# A minibinder on the helical surface of a DUF962 protein

The binder covers a largely hydrophobic, helical surface of a bacterial DUF962 domain-containing protein. A positive charge marks one end, phenylalanines fill the middle, and prolines and tryptophans lie at the other end.

Target sequence: MKATTSRAFRQKHINTYSYADFDNFEDYFLYLHLNQDVLRMHFFGSFVSIPLLPWALWMSCYQHQFWPLVLYLGLYYGCGFSSHFLCDGRVSKTTPDYGPSYFYVINLNFRILAGKMKEYERNYFEKYPHTLWVYDKNLEPPAGVIGGGR

Starting binder sequence: DDEELDEIDNLSDEELDEAIQSYIDDDDDDDDDDDLAFLKFSFIVSIAMIDFLAKNAGYPPSLVRFFKIVILRLAIIGKRGLQ

Backbone model:
């Protein structure tokens, strides 16, 4: 039975481990983005929004109109939140540091573009090999996670 | 290799648009790799966004050229890194 519950499984994996299960926020943040569909949606939102940013900043700073900035932030964060909703089941549950998340997404995107993402994930899995099943859809979840209803 | 990236800065607007279209039309490298396919899709949408901003946000031709160069450079770097 290959990943027959793959969508439902991915939709529930975000709740299997909490922030307290990781050494720091960076490791927890990578855990939350191990799902490749989630990661790709974040990349899409970030990459497509690049040309929009100067317009958003110019309108906000010099024209005192903030709606282009809301559009920029909506695209950037909307793609990310939507990916978690569609792939992880709900809008990503609580991180204590939503502000740093903007920059951590930039870090992930930079590693993707530099071809360093697989090395980054490999170093992560050396510390947290028990989470590999979240990344590799061919692996069965641990017995306590079957069904992922938690 | 940086010769390809350096040459981009010297392209005419027509040559830049041709380089962009050539990248879009290159199917051989992307068919079997989901990451490369998604990079190309993101690139295509980004070019469409630049054209939209030129028409509707009043981006001057120099800014349009700047973003086309930036996006093309990032796509080339990303393709190298994903291969």
């Amino acid at each position: 039975m290959k990943a027959t519950t793959s969508r439902a499984f991915r939709q529930k994996h975000i709740n299997t481990y909490s922030y307290a299960d990781f050494d720091n926020f960076e490791d927890y943040f990578l855990y939350l983005h191990l799902n490749q569909d989630v990661l790709r949606m974040h990349f899409f939102g970030s990459f497509v929004s690049i040309p929009l940013l100067p317009w958003a900043l110019w309108m906000s700073c010099y024209q005192h109109q903030f709606w282009p900035l809301v559009l920029y932030l909506g695209l950037y964060y909307g793609c990310g939140f939507s990916s978690h909703f569609l792939c992880d089941g709900r809008v990503s549950k609580t991180t204590p540091d939503y502000g740093p998340s903007y920059f951590y997404v930039i870090n992930l995107n930079f590693r993707i573009l530099a071809g360093k993402m697989k090395e980054y994930e490999r170093n992560y899995f050396e510390k947290y090999p028990h989470t590999l099943w979240v990344y590799d859809k061919n692996l069965e979840p641990p017995a306590g996670v079957i069904g992922g209803g938690r | 290799d940086d010769e390809e990236l350096d040459e981009i800065d010297n392209l005419s607007d027509e040559e830049l648009d041709e380089a962009i279209q050539s990248y879009i039309d290159d199917d051989d490298d992307d068919d079997d790799d989901d990451d490369l396919a998604f990079l190309k899709f993101s690139f295509i949408v980004s070019i469409a966004m630049i054209d939209f901003l030129a028409k509707n946000a009043g981006y001057p031709p120099s800014l349009v050229r700047f973003f086309k160069i930036v996006i093309l450079r990032l796509a080339i770097i990303g393709k190298r890194g994903l291969q």

The binder's third helix runs along this surface from target Arg40, past Phe43, Phe44 and Phe47, to Pro51. A binder loop then covers target Trp55, and the fourth helix returns across target Pro54, Ile50 and Phe47.

All structures, and all gains or losses in binding, are computed rather than measured. Each variant makes a few swaps in the binder and is compared with the parent sequence, the best design up to that point.

## The aromatic middle and the loop over target Trp55

The first variant combines Val45Tyr, Tyr59Ile and Ile71Ser, and scores far below the starting design. In the parent sequence, Val45 rests on target Phe44 and Val48, and Ile71 on target Phe47 and Ile50, while the loop's Tyr59 hydrogen-bonds to the backbone of target Pro51 and Trp55. An isoleucine side chain cannot form such bonds, but the variant has no reliable modelled placement, so the cause stays open.

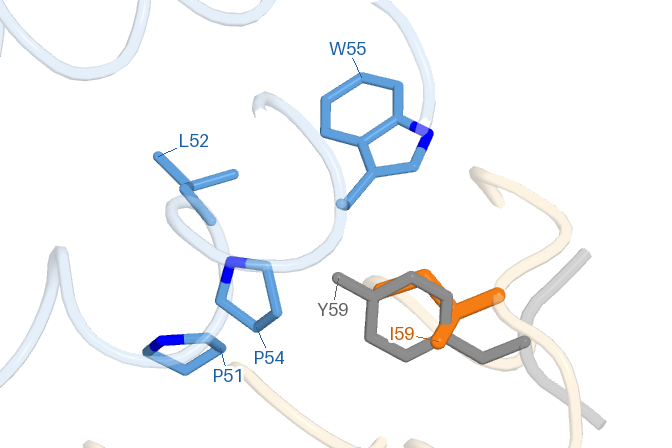
Tyr59Ile is shown near target Pro51 and Trp55, with the old side chain in gray, the new one in orange and the target's residues in blue. Here and below, any dashes link polar atoms that lie close in one sampled model; the text follows the consensus of the predictions, so the two can differ.

Asp34Glu, Ser42Thr and Ile71Ser together are predicted to strengthen binding greatly. On the third helix, Asp34 only lies against target Arg40, whereas the longer Glu34 forms a salt bridge with it. Binder Ser42 meets target Phe47 alone, while threonine, with its added methyl group, also reaches Phe43 and Phe44. On the fourth helix, Ser71 gives up the isoleucine's packing and just grazes target Phe47. The two gains plausibly outweigh this loss, and all three swaps enter the parent sequence.

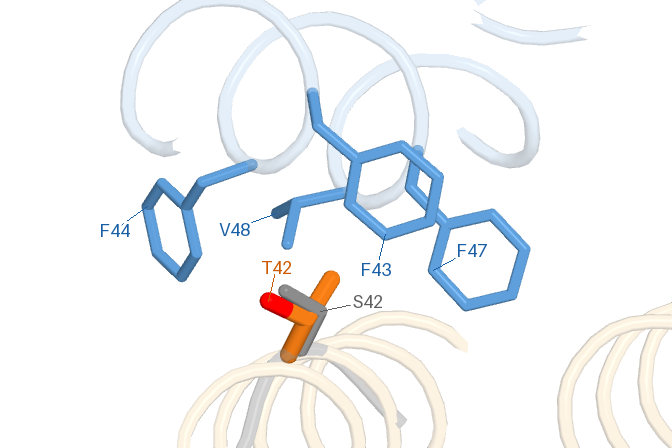
Ser42Thr is shown with target Phe43, Phe44, Phe47 and Val48.

A variant carrying Phe41Ser, Tyr59Thr and Val70Leu scores far below this new parent sequence. It removes the third-helix ring that lies on target Phe44 and shortens the loop side chain over target Trp55, while Val70, on the fourth helix, has no consistent contact to lose. Reduced aromatic packing may be responsible, though no dependable complex emerges to show it.

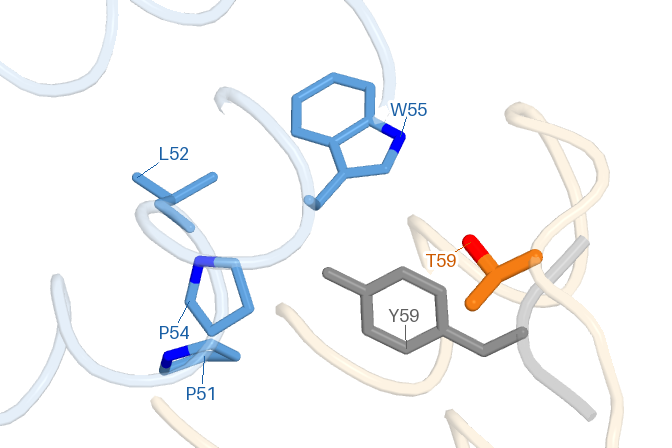
Tyr59Thr is shown beside target Pro51, Pro54 and Trp55.

With Glu34Asp, Thr42His and Tyr59Phe, predicted binding is much weaker. The swaps shorten the acid that pairs with target Arg40, put a bulky polar ring among the target's phenylalanines, and remove the hydroxyl from the loop tyrosine. Any of these could matter, and the binder's position becomes uncertain.

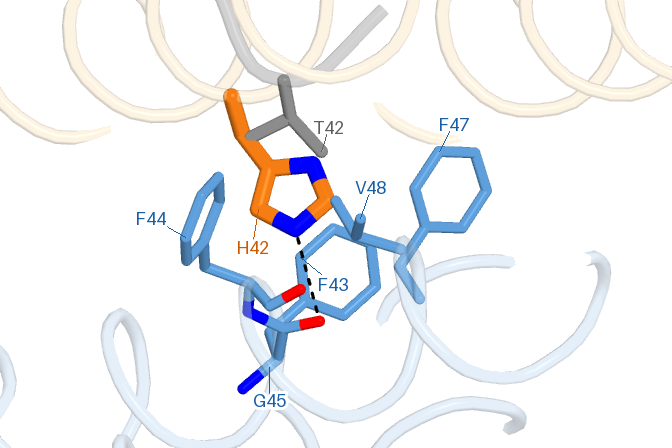
Thr42His is shown among target Phe43, Phe44 and Phe47.

The pair Ala57Phe and Gly78Thr scores far below the parent sequence. In the loop, Phe57 lies on target Trp55, as the alanine does. On the fourth helix, Thr78 meets target Ile112, where the glycine only brushes target Leu113. Elsewhere, binder Leu39 loses target Phe43, which may reflect a small change in seating, but the local contacts do not explain so large a drop.

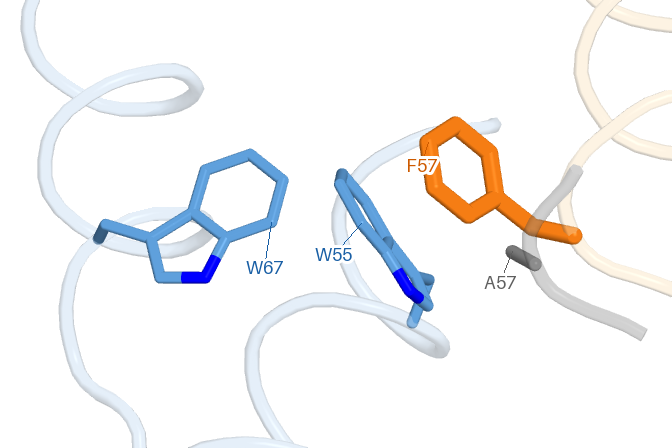
Ala57Phe is shown with target Trp55 and Trp67.

## The charged end and the length of the third helix

Asp35Gln, Phe38Glu and Ile77Leu are predicted to weaken binding sharply. In the parent sequence, Asp35 forms a salt bridge with target Arg40, Phe38 covers target Arg40 and Phe44, and the fourth helix's Ile77 touches target Leu113. The variant cannot be placed with confidence. Neutralizing the acid and setting a charge against an aromatic surface both seem costlier than exchanging isoleucine for leucine.

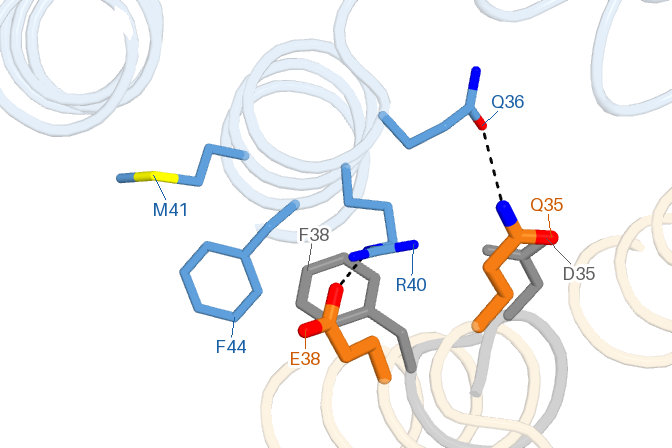
Asp35Gln and Phe38Glu are shown near target Gln36, Arg40 and Phe44.

Combining Ser46Ala with Ala57Phe gives a variant that scores far below the parent sequence. Binder Ser46, which sits against target Phe47, loses its hydroxyl, and the small loop residue on target Trp55 becomes a large ring. Without a trustworthy structure or a separate test of each swap, their effects cannot be told apart.

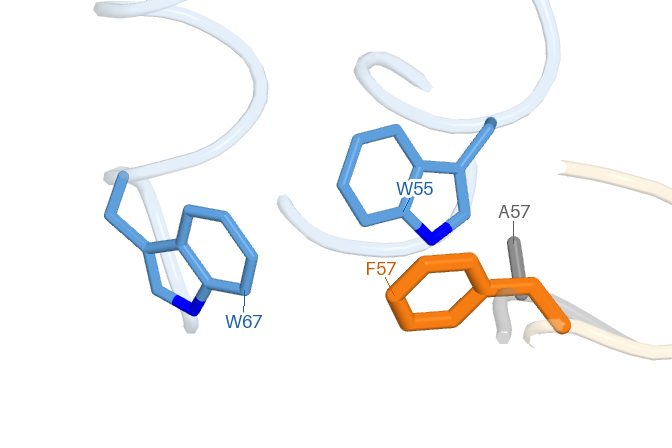
Ala57Phe is shown next to target Trp55 and Trp67.

A large predicted loss follows from Asp35Tyr, Thr42Tyr and Met49Gly. The acid facing target Arg40 disappears, as does the side chain covering target Pro51 and Leu52. Tyrosine may also be too large for the threonine's place among the phenylalanines, and glycine tends to destabilize helices. These remain inferences, since the binding arrangement is unresolved.

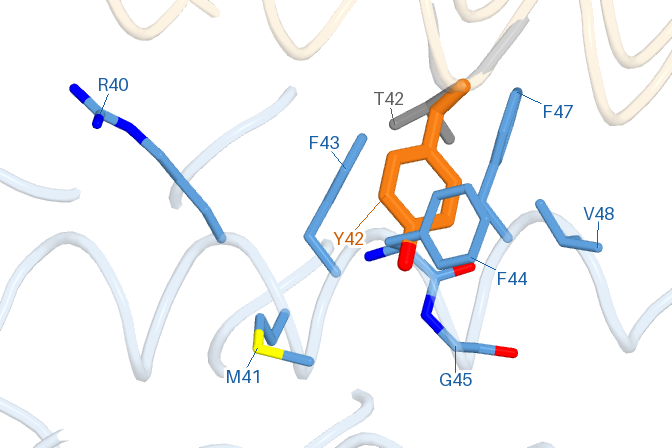
Thr42Tyr is shown near target Phe43, Phe44 and Phe47, with the variant superimposed on the earlier design's pose.

The variant with Glu34Leu and Met49Asn also scores far lower. Binder Leu34 still touches target Arg40 but cannot pair with its charge. Asn49 exchanges the methionine's packing on target Pro51 and Leu52 for a hydrogen bond to the backbone of target Val48. One new polar bond apparently fails to repay the combined loss of a salt bridge and hydrophobic cover.

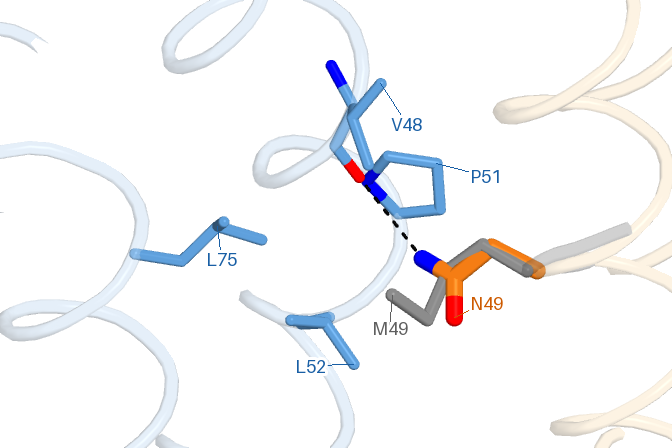
Met49Asn is shown with target Val48, Pro51 and Leu52.

Ser46Asp, Ile50Leu and Gly78Glu are expected to weaken binding greatly. Binder positions 46 and 50 keep their respective partners, target Phe47 and Pro51, and Glu78 reaches target Ile112. The binder shifts, however, separating its Leu39 from target Phe43, its Met49 from target Pro51 and its Phe67 from target Ile50. The cost of holding two new carboxylates against nonpolar groups is a likely cause.

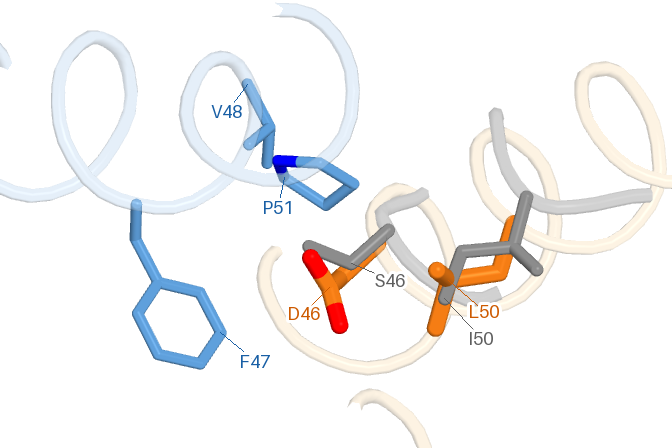
Ser46Asp and Ile50Leu are shown beside target Phe47, Val48 and Pro51.

## The fourth helix and the adjoining loop

Glu34His, Tyr59Phe and Phe67Ala yield a variant scoring far below the parent sequence. Besides removing an acid at target Arg40 and the loop's hydroxyl, they delete the fourth-helix ring that covers target Ile50, Pro51 and Pro54. Alanine probably leaves that patch underpacked, although the modelled complex is too uncertain to confirm it.

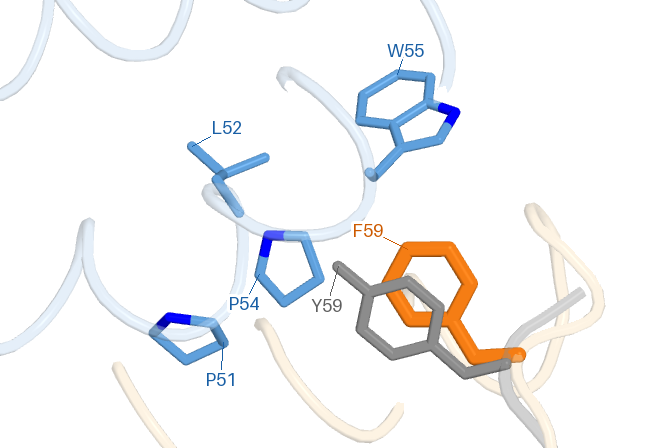
Tyr59Phe is shown near target Pro51 and Trp55, with the variant overlaid on the earlier design's pose.

Val70Leu with Gly78Thr is predicted to strengthen binding. Leu70 makes glancing contact with target Ile50, where valine has no steady partner, and Thr78 settles against target Ile112 in place of glycine's faint touch on Leu113. Binder Ser71 now also rests on target Phe47, and binder Ile77 on target Ala114, suggesting a better seated fourth helix. Both swaps are carried forward. Each appears earlier in a much poorer variant, so the accompanying swaps evidently matter.

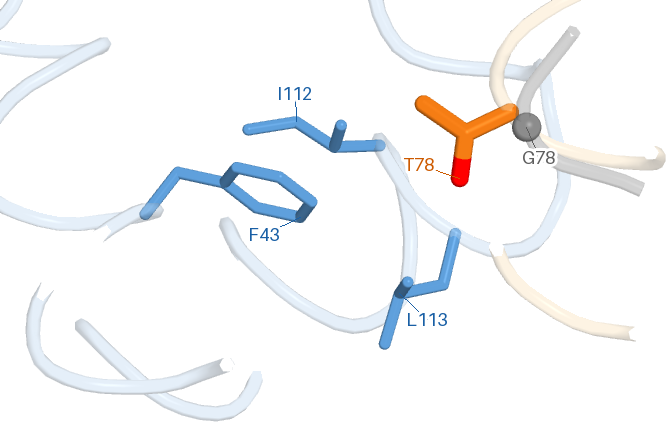
Gly78Thr is shown with target Phe43, Ile112 and Leu113.

On this background, Ala57Phe, Tyr59Thr and Phe67Met score far above the parent sequence. Phe57 extends the alanine's contact with target Trp55 to Met59 and Trp67. Thr59 trades the tyrosine's bonds to the target backbone for a hydrogen bond to Trp55 itself, while still packing against it. Binder Met67 keeps target Pro51 and exchanges Ile50 and Pro54 for Trp55.

The third helix adjusts as well. Binder Phe38 gains target Phe43, and binder Leu39 and Phe43 gain target Phe47, while binder Val45 leaves target Val48 and Leu53 leaves target Pro51 and Leu52. Phe57 and Thr59 each occur without the other in poor variants, so the smaller threonine may make room for the new ring, though Met67 or the altered fourth helix could also contribute. All three swaps join the parent sequence.

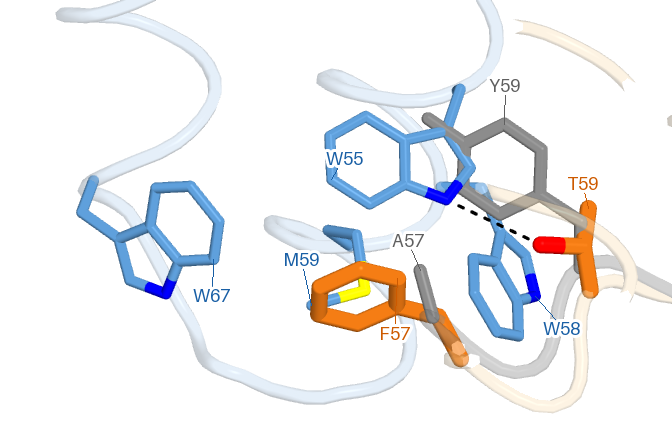
Tyr59Thr and Ala57Phe are shown with target Trp55, Trp58, Met59 and Trp67, with the old binder superimposed on the new pose.

## The flanks of the phenylalanine patch

Phe43Met and Ala75Arg are predicted to weaken binding greatly. Met43, on the third helix, keeps the contact with target Phe47, but Arg75, on the fourth, loses the alanine's contact with that ring and finds no stable partner. Binder Leu39 also leaves it. Around the loop, Thr59 loses its hydrogen bond to target Trp55, the backbone of binder Gly58 gains one, and binder Leu63 moves from target Trp58 to Trp55. A long, charged side chain in a small nonpolar site may unsettle the fit, though the methionine could share the responsibility.

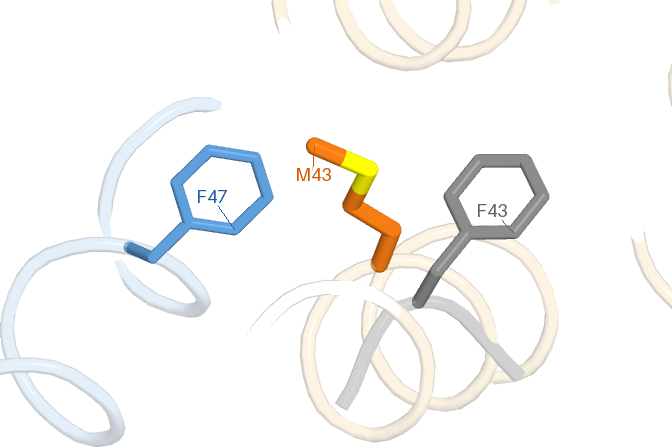
The binder's Phe43Met is shown against target Phe47.

The variant bearing Asp35Leu and Leu39Ile scores far below the parent sequence. There, Asp35 hydrogen-bonds to target Gln36 and forms salt bridges with target Arg40 and Lys118, whereas leucine makes no lasting contact. Ile39 retains target Phe43 but not Phe47. Binder Phe41 also loses its packing on target Phe44, as does Thr78 on target Leu113. Removal of the polar network is a plausible main cause, but it is not tested alone.

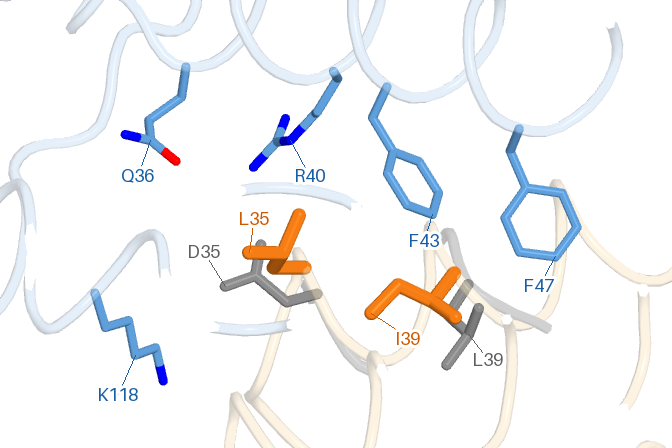
Asp35Leu and Leu39Ile are shown with target Gln36, Arg40, Phe43, Phe47 and Lys118.

Phe43Leu and Phe66Leu leave predicted binding about unchanged. Like the rings they replace, Leu43 lies on target Phe47 and the fourth helix's Leu66 on target Pro54, so a nonaromatic hydrophobic group seems sufficient at both sites. Binder Ile50 loses target Pro51 and binder Leu82 loses target Gly115, with no evident net cost. The parent sequence is retained.

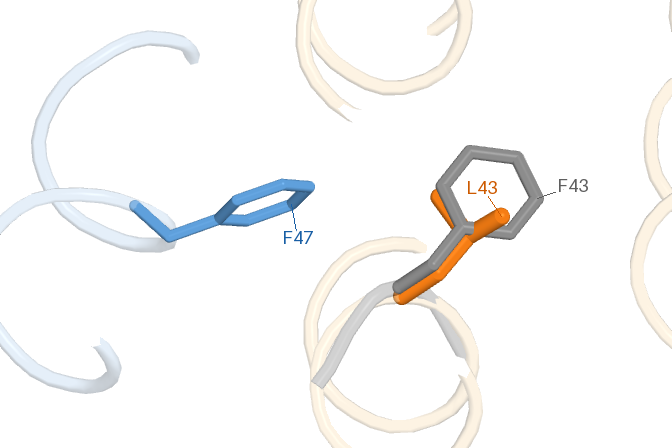
The binder's Phe43Leu is shown beside target Phe47.

## The interface as a whole

The best design carries Asp34Glu, Ser42Thr, Ala57Phe, Tyr59Thr, Phe67Met, Val70Leu, Ile71Ser and Gly78Thr. It scores far above the starting design, and its interface is predicted with confidence.

Final binder sequence: DDEELDEIDNLSDEELDEAIQSYIDDDDDDDDDEDLAFLKFTFIVSIAMIDFLAKNFGTPPSLVRFMKILSLRLAIITKRGLQ

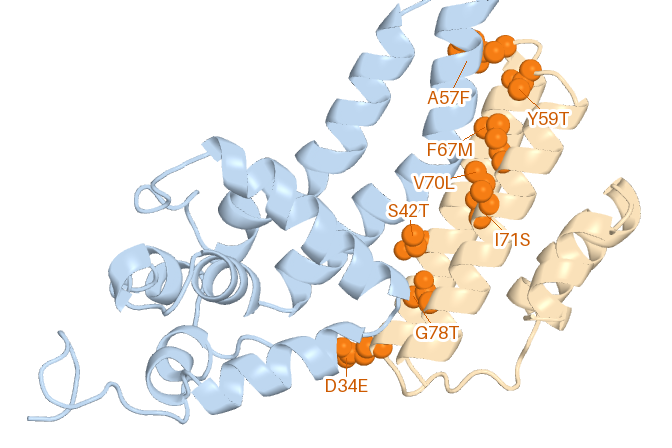
The whole final complex is shown with the target in pale blue, the binder in pale orange and the side chains that differ from the start as orange spheres.

At the charged end, the predictions favor acids at binder positions 34 and 35, facing target Arg40 and, for position 35, Lys118. Across the middle, they favor hydrophobic cover from binder Phe38, Leu39, Phe41 and Met49, with a compact threonine at 42 among the target's phenylalanines. Around target Trp55, they favor binder Phe57, Thr59 and Met67 as a set. Along the fourth helix, the preferred pair is Leu70, on target Ile50 and Pro54, and Thr78, which in the final complex touches target Phe43 and Leu113 and hydrogen-bonds to the latter's backbone. Binder positions 43 and 66 accept leucine as well as phenylalanine.

Because the swaps always come in groups, these preferences are inferred from combinations. Within that limit, the predictions disfavor removing the acids, placing large rings at binder position 42, stripping hydrophobic bulk from 41, 49 or 67, changing just one of loop positions 57 and 59, and introducing charges at 38, 46, 75 or 78, where the binder faces largely nonpolar target surface.